# A nanobody on an ArsR/SmtB transcription factor, swap by swap

## The two sequences and the site

Target, a metalloregulator ArsR/SmtB family transcription factor from Ectobacillus ponti (possibly one domain of it): MAISKERFEEVADQLRVLSHPTRLQIMSLLFQNEKMNVSTIHATLDIPQSTASQHISKLKSAGLVQGTRDGLEILYEVNKENVQELKQAIQKAS

Starting binder, a nanobody of 113 residues: QVQLQESGGGLVQPGGSLRLSCAASGTISDIDIMGWYRQAPGKERELVASIFLGVIKTYAESVEGRFTISRDNVKNTLYLQMNSLKPEDTAMYYCRDDVSGSWGQGTQVTVSS

Co-folded model of the target and the binder:
Amino acid sequence: MAISKERFEEVADQLRVLSHPTRLQIMSLLFQNEKMNVSTIHATLDIPQSTASQHISKLKSAGLVQGTRDGLEILYEVNKENVQELKQAIQKAS
Amino acid sequence: QVQLQESGGGLVQPGGSLRLSCAASGTISDIDIMGWYRQAPGKERELVASIFLGVIKTYAESVEGRFTISRDNVKNTLYLQMNSLKPEDTAMYYCRDDVSGSWGQGTQVTVSS
């Protein structure tokens, strides 16, 4: 099973995605507010909604954020399990 | 509930250095994202630097290359090393635990000749 190469690439991608001020602010909001839709996120950060959507999409593609459909909207939240695994990977490398 | 206590502010000449500390105590979450913010008179509070999981760091464009955020995980202390200080860095500096939303009381940094 070649999971070590795949895991290494996943961790590198997660770190790259997190190395952006706006994406860290989105993570901060989602930790504070549990679940938020894109309308609330963009309004809170005072950025265009399309910009917020692009950043959320990058966080979601990296497995750091997940979306759950609630009626006509998607509620985003931190993928806490994946972030905890990333934390553990960083701690083991130290 | 987390409690935050800043220290290390003061008066310094342009080009000088200061190191701010923020001691965190109380109930601290397993996942941590912390930041330094500042507020100059008459201006809105702005993010200066963030650190996620103790290692992922981002900076405001105005301070990148001059300021360094770091965290001592054993002491639960957040640091901001400020080098090449400029008069426009003059502000009240606040530590924040972005997960709980808790703020410290702030420490004044004044850069003046």

Every structure and every outcome here comes from a structure prediction model; nothing has been measured in an assay. Residues are numbered sequentially along each chain, so binder positions don't follow an antibody numbering scheme.

Q: Where does the starting nanobody sit?

A: It covers a largely greasy patch of target helices, with Ser19 and His20 in a loop at one side. CDR2 supplies much of the contact. The binder's Phe52 rests on target Leu18, Leu24, Met27 and Phe31, Ile56 on Leu15 and Leu18, and Leu53 on Leu86, Lys87 and Ile90. CDR1 reaches Phe31, Val83 and Lys87, while CDR3 adds hydrogen bonds to Gln32.

## CDR1, facing the helices

Q: The first step makes two swaps, p.Ile31Leu/p.Ile33Trp. In the starting binder, Ile31 lies against target Phe31 and Val83, and Ile33 against Leu24 and Ser28. What does a larger aromatic do here, next to a reshaped neighbor?

A: The pair is expected to be a weaker binder, so the starting design stays in place. Trp33 adds contact with Met27, but Leu31 keeps only Phe31, and the binder's Leu47 and Thr58 lose touch with Gln25, Ser19 and His20. Trp's bulk may disturb its surroundings, though the two swaps can't be separated.

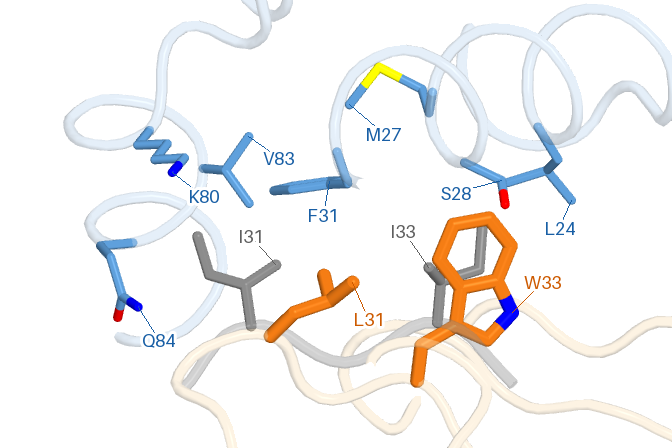
Close-up of p.Ile31Leu/p.Ile33Trp, with the old side chains gray, the new ones orange and the target's residues, including Leu24, Met27, Ser28 and Phe31, blue. Each close-up shows one of several predicted models, with close polar atoms joined by dashes; the text counts only contacts that most of the models share.

Q: Next comes p.Asp30Ser/p.Ile33Phe, also made on the starting design. Asp30 holds target Lys87 through a backbone hydrogen bond, and Ile33 touches Leu24 and Ser28. Does a smaller aromatic suit position 33?

A: This version is expected to be a stronger binder and becomes the best design so far. Phe33 now meets Met27 and Phe31 as well as Leu24 and Ser28. Ser30 keeps the backbone bond to Lys87 and gains a hydrogen bond to Gln84. A flat, greasy ring plausibly suits this apolar surface, but the pair shares the credit.

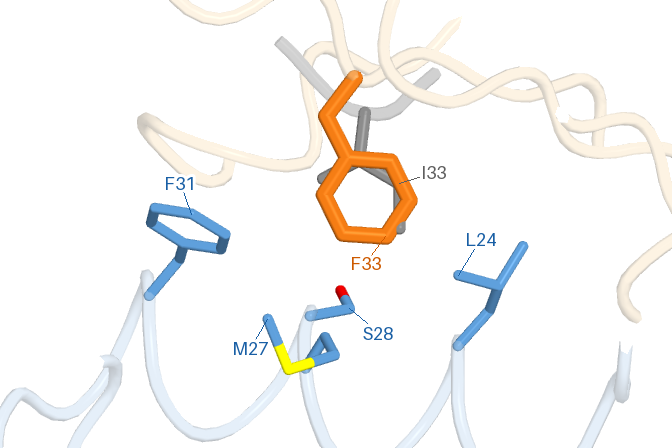
Close-up of p.Ile33Phe beside target residues Leu24, Met27, Ser28 and Phe31.

## CDR2, from its far end to its base

Q: The swap p.Ile56Leu exchanges one greasy side chain for another of the same size but different branching. Ile56 sits against target Leu15 and Leu18. Is the shape interchangeable?

A: Apparently not: the Leu56 version is expected to be a much weaker binder, and the swap is dropped. Leu56 still touches Leu15 and Leu18, and the only listed loss is between the binder's Thr58 and His20. Branching may matter here, but the contacts hardly account for so large a drop.

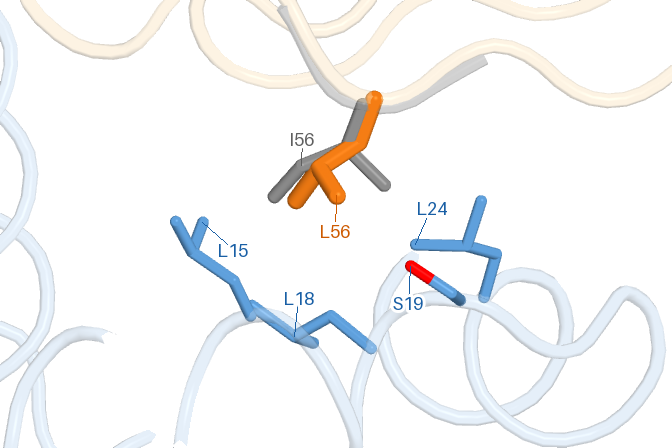
Close-up of p.Ile56Leu with target residues Leu15, Leu18, Ser19 and Leu24.

Q: Ser50, at the base of CDR2, makes only marginal contact with target Leu24. The step p.Ser50Asp puts a negative charge there, on a target surface that includes the positive Lys87. Can the charge find a partner?

A: It does, yet the result is expected to be a much weaker binder, and Ser50 stays. Asp50 forms a salt bridge with Lys87, but the nanobody settles in a different pose. The likely lesson is that one new charge pair doesn't make up for disturbing the original fit.

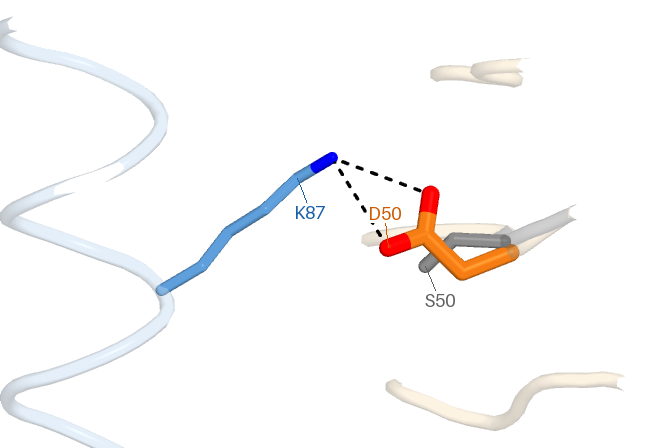
Close-up of p.Ser50Asp near target Lys87, with the old binder laid onto the new pose.

## CDR1, the tip beside Phe31

Q: Now p.Ile31Leu is tried alone, with Phe33 and Ser30 already in place. Ile31 touches target Phe31 and Val83. Does a leucine hold the same ground?

A: No, the model expects a much weaker binder, so Ile31 remains. Leu31 has no lasting target contact. Ser30 loses its hydrogen bonds to Gln84 and Lys87, Val99 comes away from Phe31, and Asp32 forms a salt bridge with Lys87 instead. Leucine's different branching may fit this spot poorly.

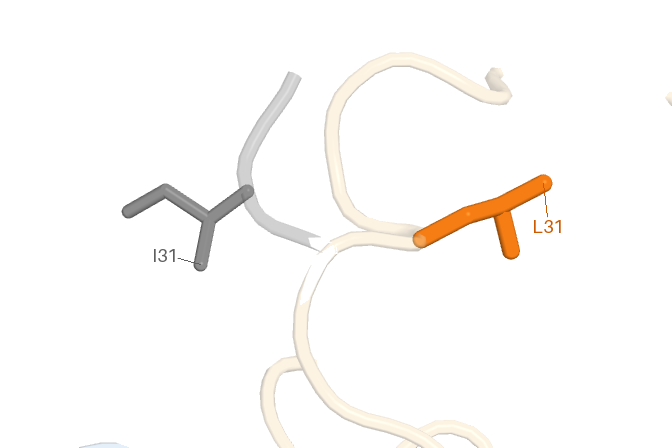
Close-up of p.Ile31Leu, with the old binder laid onto the new pose and no target residue close enough to be drawn.

## CDR2, the edge by the loop

Q: Thr58 nestles among target Ser19, His20, Pro21 and Leu24. The swap p.Thr58Met offers a longer, greasier, more flexible side chain. Is extra reach useful?

A: The methionine version is expected to be a much weaker binder and goes no further. Met58 touches only Leu24, losing Ser19, His20 and Pro21. In CDR3, Asp98 also loses its hydrogen bonds to Ser28 and Gln32, while Ile56 gains contact with Leu24. The long side chain is probably too big for this spot.

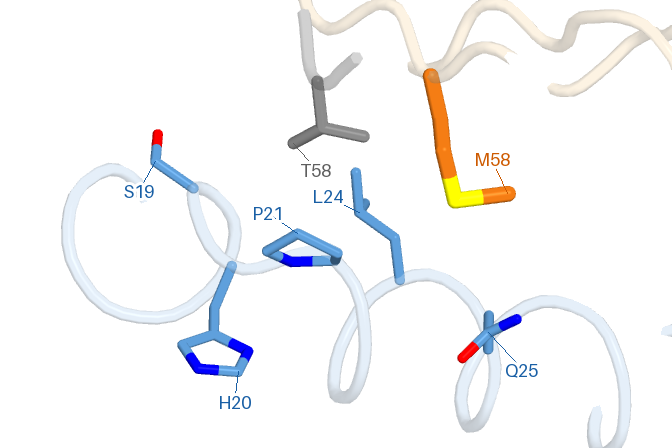
Close-up of p.Thr58Met with target residues Ser19, His20, Pro21, Leu24 and Gln25.

## The two aromatic rings of CDR1 and CDR2

Q: The double swap p.Phe33Tyr/p.Phe52Tyr adds a hydroxyl to each ring. Phe33 covers target Leu24, Met27, Ser28 and Phe31; Phe52 covers Leu18, Leu24 and Phe31. Can the rings take on some polarity?

A: As a pair, they are expected to give a much weaker binder, and both phenylalanines stay. The model doesn't settle on a reliable arrangement, so the new contacts can't be read. Polar groups against a mostly greasy surface are a plausible cause, but nothing shows which tyrosine matters more.

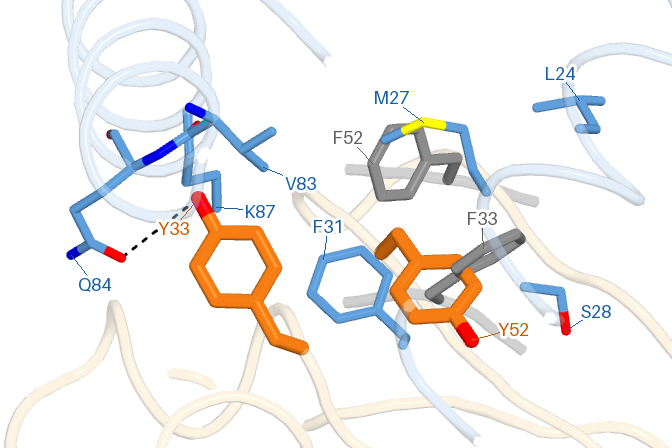
Close-up of p.Phe33Tyr/p.Phe52Tyr with target residues including Leu24, Met27, Phe31 and Val83.

## CDR2, the side chains around its tip

Q: Val55 rests on target Ile90. With p.Val55Ala, most of that side chain disappears. How much can one small contact matter?

A: A good deal, by this prediction: the alanine version is expected to be a much weaker binder, and Val55 is kept. The complex is no longer placed with confidence, so no new contacts can be described. Loss of greasy bulk beside Ile90 is the simplest inference.

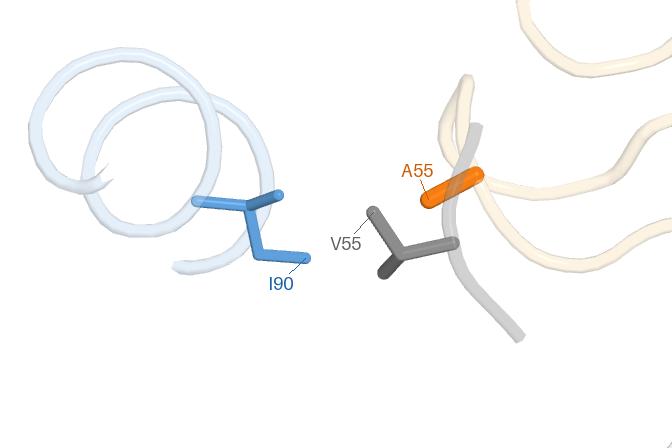
Close-up of p.Val55Ala beside target Ile90.

Q: Position 56 returns with p.Ile56Tyr, which trades a compact greasy side chain against target Leu15 and Leu18 for a large ring carrying a hydroxyl. Is there room?

A: Tyr56 is expected to make a much weaker binder, leaving the best design so far unchanged. Again the model offers no placement to trust, so there are no contacts to compare. The ring's size, its polar group or both may be at fault.

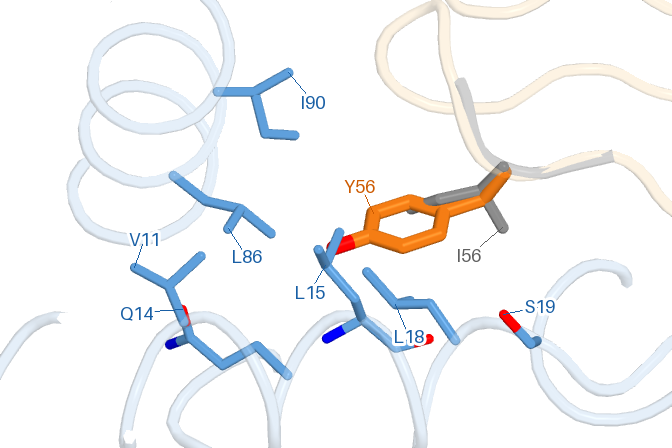
Close-up of p.Ile56Tyr, the variant laid onto the earlier design's pose, with target residues including Leu15, Leu18 and Ile90.

## CDR3, along Ser28 and Gln32

Q: Asp98 touches target Ser28, hydrogen-bonds to it, and makes a backbone hydrogen bond to Gln32. The swap p.Asp98Gln removes the charge but keeps a polar side chain. Is the charge needed?

A: It seems not, since the Gln98 version is expected to be a stronger binder and becomes the best design so far. Gln98 still touches Ser28, and its backbone now hydrogen-bonds to both Ser28 and Gln32. A neutral polar side chain may suit these uncharged polar neighbors better.

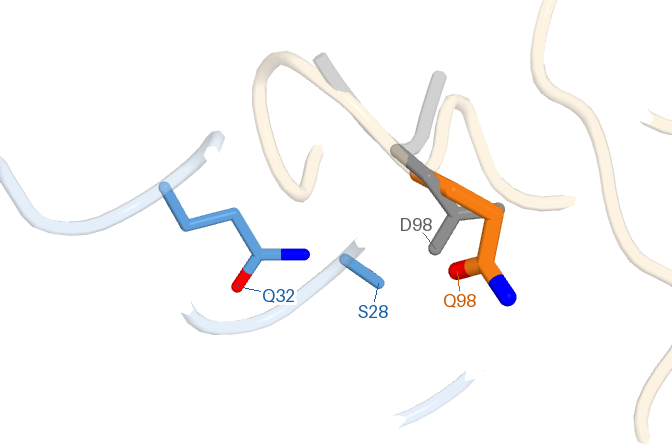
Close-up of p.Asp98Gln with target residues Ser28 and Gln32.

Q: Gly101 has no side chain and only grazes target Gln32. Could p.Gly101Leu turn that near miss into real contact?

A: It gains the contact, but is expected to be a much weaker binder, so the glycine stays. Leu101 lies against Gln32, Ile31 gains Val83, and Phe52 gains Met27 and Val83. Meanwhile Leu47 loses Gln25, and Thr58 loses Ser19 and His20. The added bulk may shift the rest of the interface.

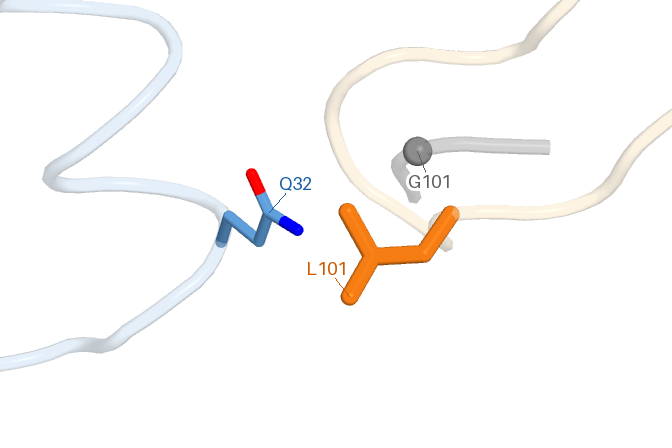
Close-up of p.Gly101Leu beside target Gln32.

## CDR2, the greasy core and its edge

Q: The swap p.Ile56Leu is repeated, this time with Gln98 present. Ile56 still sits on target Leu15 and Leu18. Does the new background change the answer?

A: The direction holds, though the drop is less severe: Leu56 is expected to be a weaker binder, and Ile56 stays. Leu56 keeps both leucine contacts, while Thr58 loses Ser19. As before, branching is a possible reason that the contacts don't prove.

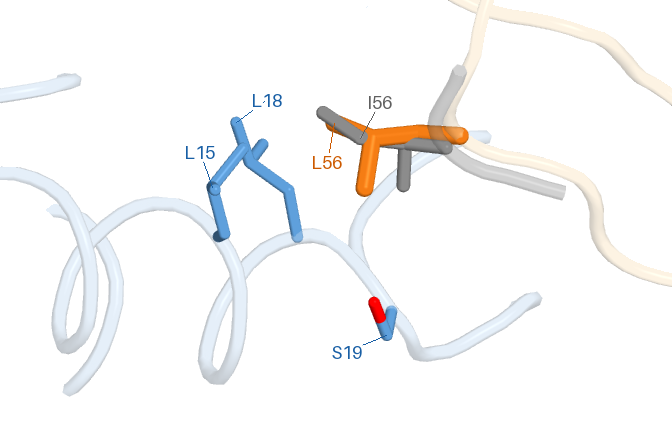
Close-up of p.Ile56Leu with target residues Leu15, Leu18 and Ser19.

Q: Phe52 bridges target Leu18, Leu24 and Phe31. If p.Phe52Leu keeps the grease but removes the ring, is that enough?

A: The leucine version is expected to be a much weaker binder and isn't carried forward. Leu52 still reaches Leu18 and Leu24 but loses Phe31. The smaller, non-aromatic side chain probably covers too little of the patch.

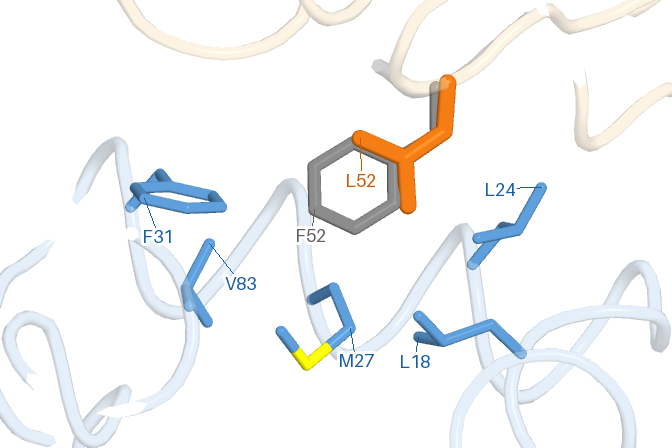
Close-up of p.Phe52Leu with target residues including Leu18, Leu24 and Phe31.

Q: Thr58 touches target Ser19, His20, Pro21 and Leu24. The step p.Thr58Val keeps nearly the same size and replaces the hydroxyl with a methyl group. Does the polar group earn its place?

A: Valine is expected to make a stronger binder, and this version is now the best design so far. Val58 touches the same four residues, so the contact pattern itself doesn't explain the gain. A greasier side chain against Pro21 and Leu24 is a reasonable inference.

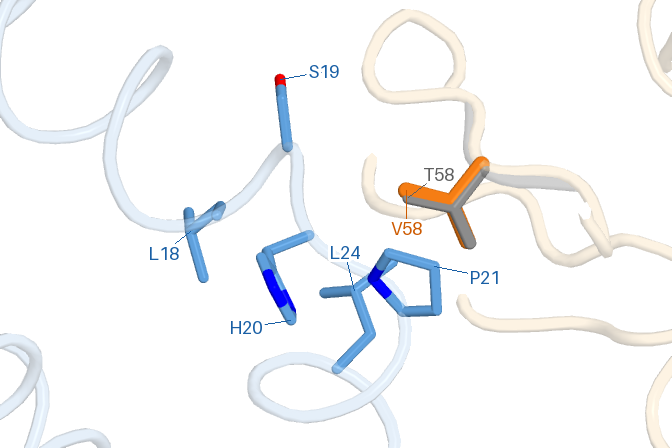
Close-up of p.Thr58Val with target residues Leu18, Ser19, His20, Pro21 and Leu24.

## CDR1 and CDR3, meeting at Phe31

Q: Ile31 and Val99 both touch target Phe31. The double swap p.Ile31Ala/p.Val99Leu shrinks one and enlarges the other. Can CDR3 make up for CDR1?

A: The exchange is expected to be a weaker binder, and neither swap is kept. Leu99 stays on Phe31, but Ala31 has no steady contact. Ser30 loses its backbone hydrogen bond to Lys87, and Asp32 forms a salt bridge there. Lost bulk at position 31 may contribute, but Leu99 isn't tested alone.

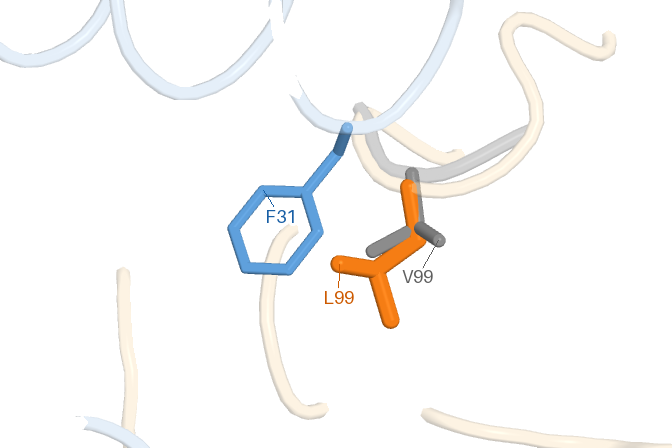
Close-up of p.Val99Leu beside target Phe31.

## CDR2, tip and edge together

Q: In p.Val55Ile/p.Val58Met, both side chains grow. Val55 rests on target Ile90, and Val58 on Ser19, His20, Pro21 and Leu24. Is there space for more?

A: Together they are expected to give a much weaker binder, so both valines remain. Ile55 has no steady contact, Met58 keeps only Leu24, and Gln98 comes away from Ser28. Excess size is the likely theme, although the two swaps aren't separated.

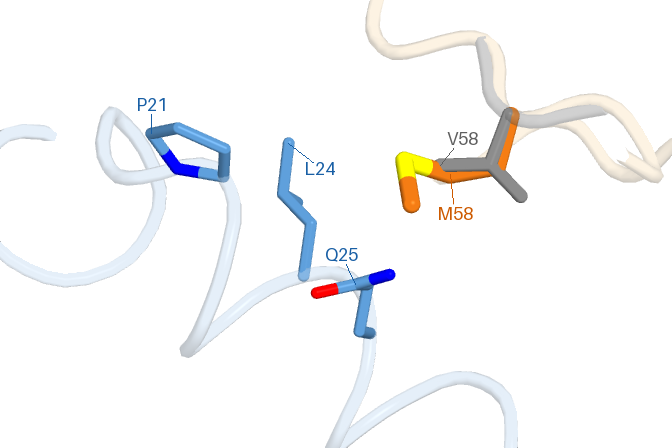
Close-up of p.Val58Met with target residues Pro21, Leu24 and Gln25, the old binder laid onto the new pose.

## The whole interface

Q: Which design comes out best overall?

A: It is the one carrying p.Asp30Ser/p.Ile33Phe/p.Asp98Gln/p.Thr58Val, expected to be a much stronger binder than the start, with a confidently predicted interface.

Final binder: QVQLQESGGGLVQPGGSLRLSCAASGTISSIDFMGWYRQAPGKERELVASIFLGVIKVYAESVEGRFTISRDNVKNTLYLQMNSLKPEDTAMYYCRDQVSGSWGQGTQVTVSS

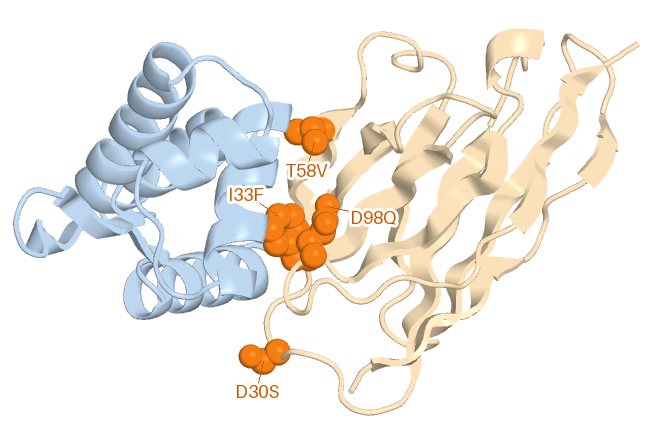
The whole final complex, with the target pale blue, the binder pale orange and the side chains that differ from the start shown as orange spheres.

Q: What does this target want from a binder?

A: The predictions favor a closely fitted greasy surface with a few polar contacts at its margins. Phe52 is central: leucine fails there, and tyrosine fails alongside a second change. Position 33 appears to favor phenylalanine, though it arrives with Ser30, and the tryptophan and tyrosine versions also come in pairs.

Around these rings, shape seems to count as much as greasiness. Position 56 favors isoleucine over leucine or tyrosine, and position 31 favors isoleucine over leucine, with alanine doing poorly only in a pair. Position 55 favors valine over alanine; isoleucine is less certain, being tested only with Met58. At position 58, compact valine is preferred to threonine, and methionine looks too large.

In CDR3, position 98 favors neutral, polar glutamine over aspartate beside Ser28 and Gln32, and position 101 favors glycine over leucine. What to avoid is extra bulk in places already filled, and a new charge at position 50, where even a salt bridge to Lys87 accompanies a predicted loss. A gained contact is no guarantee of a better design if it disturbs the rest.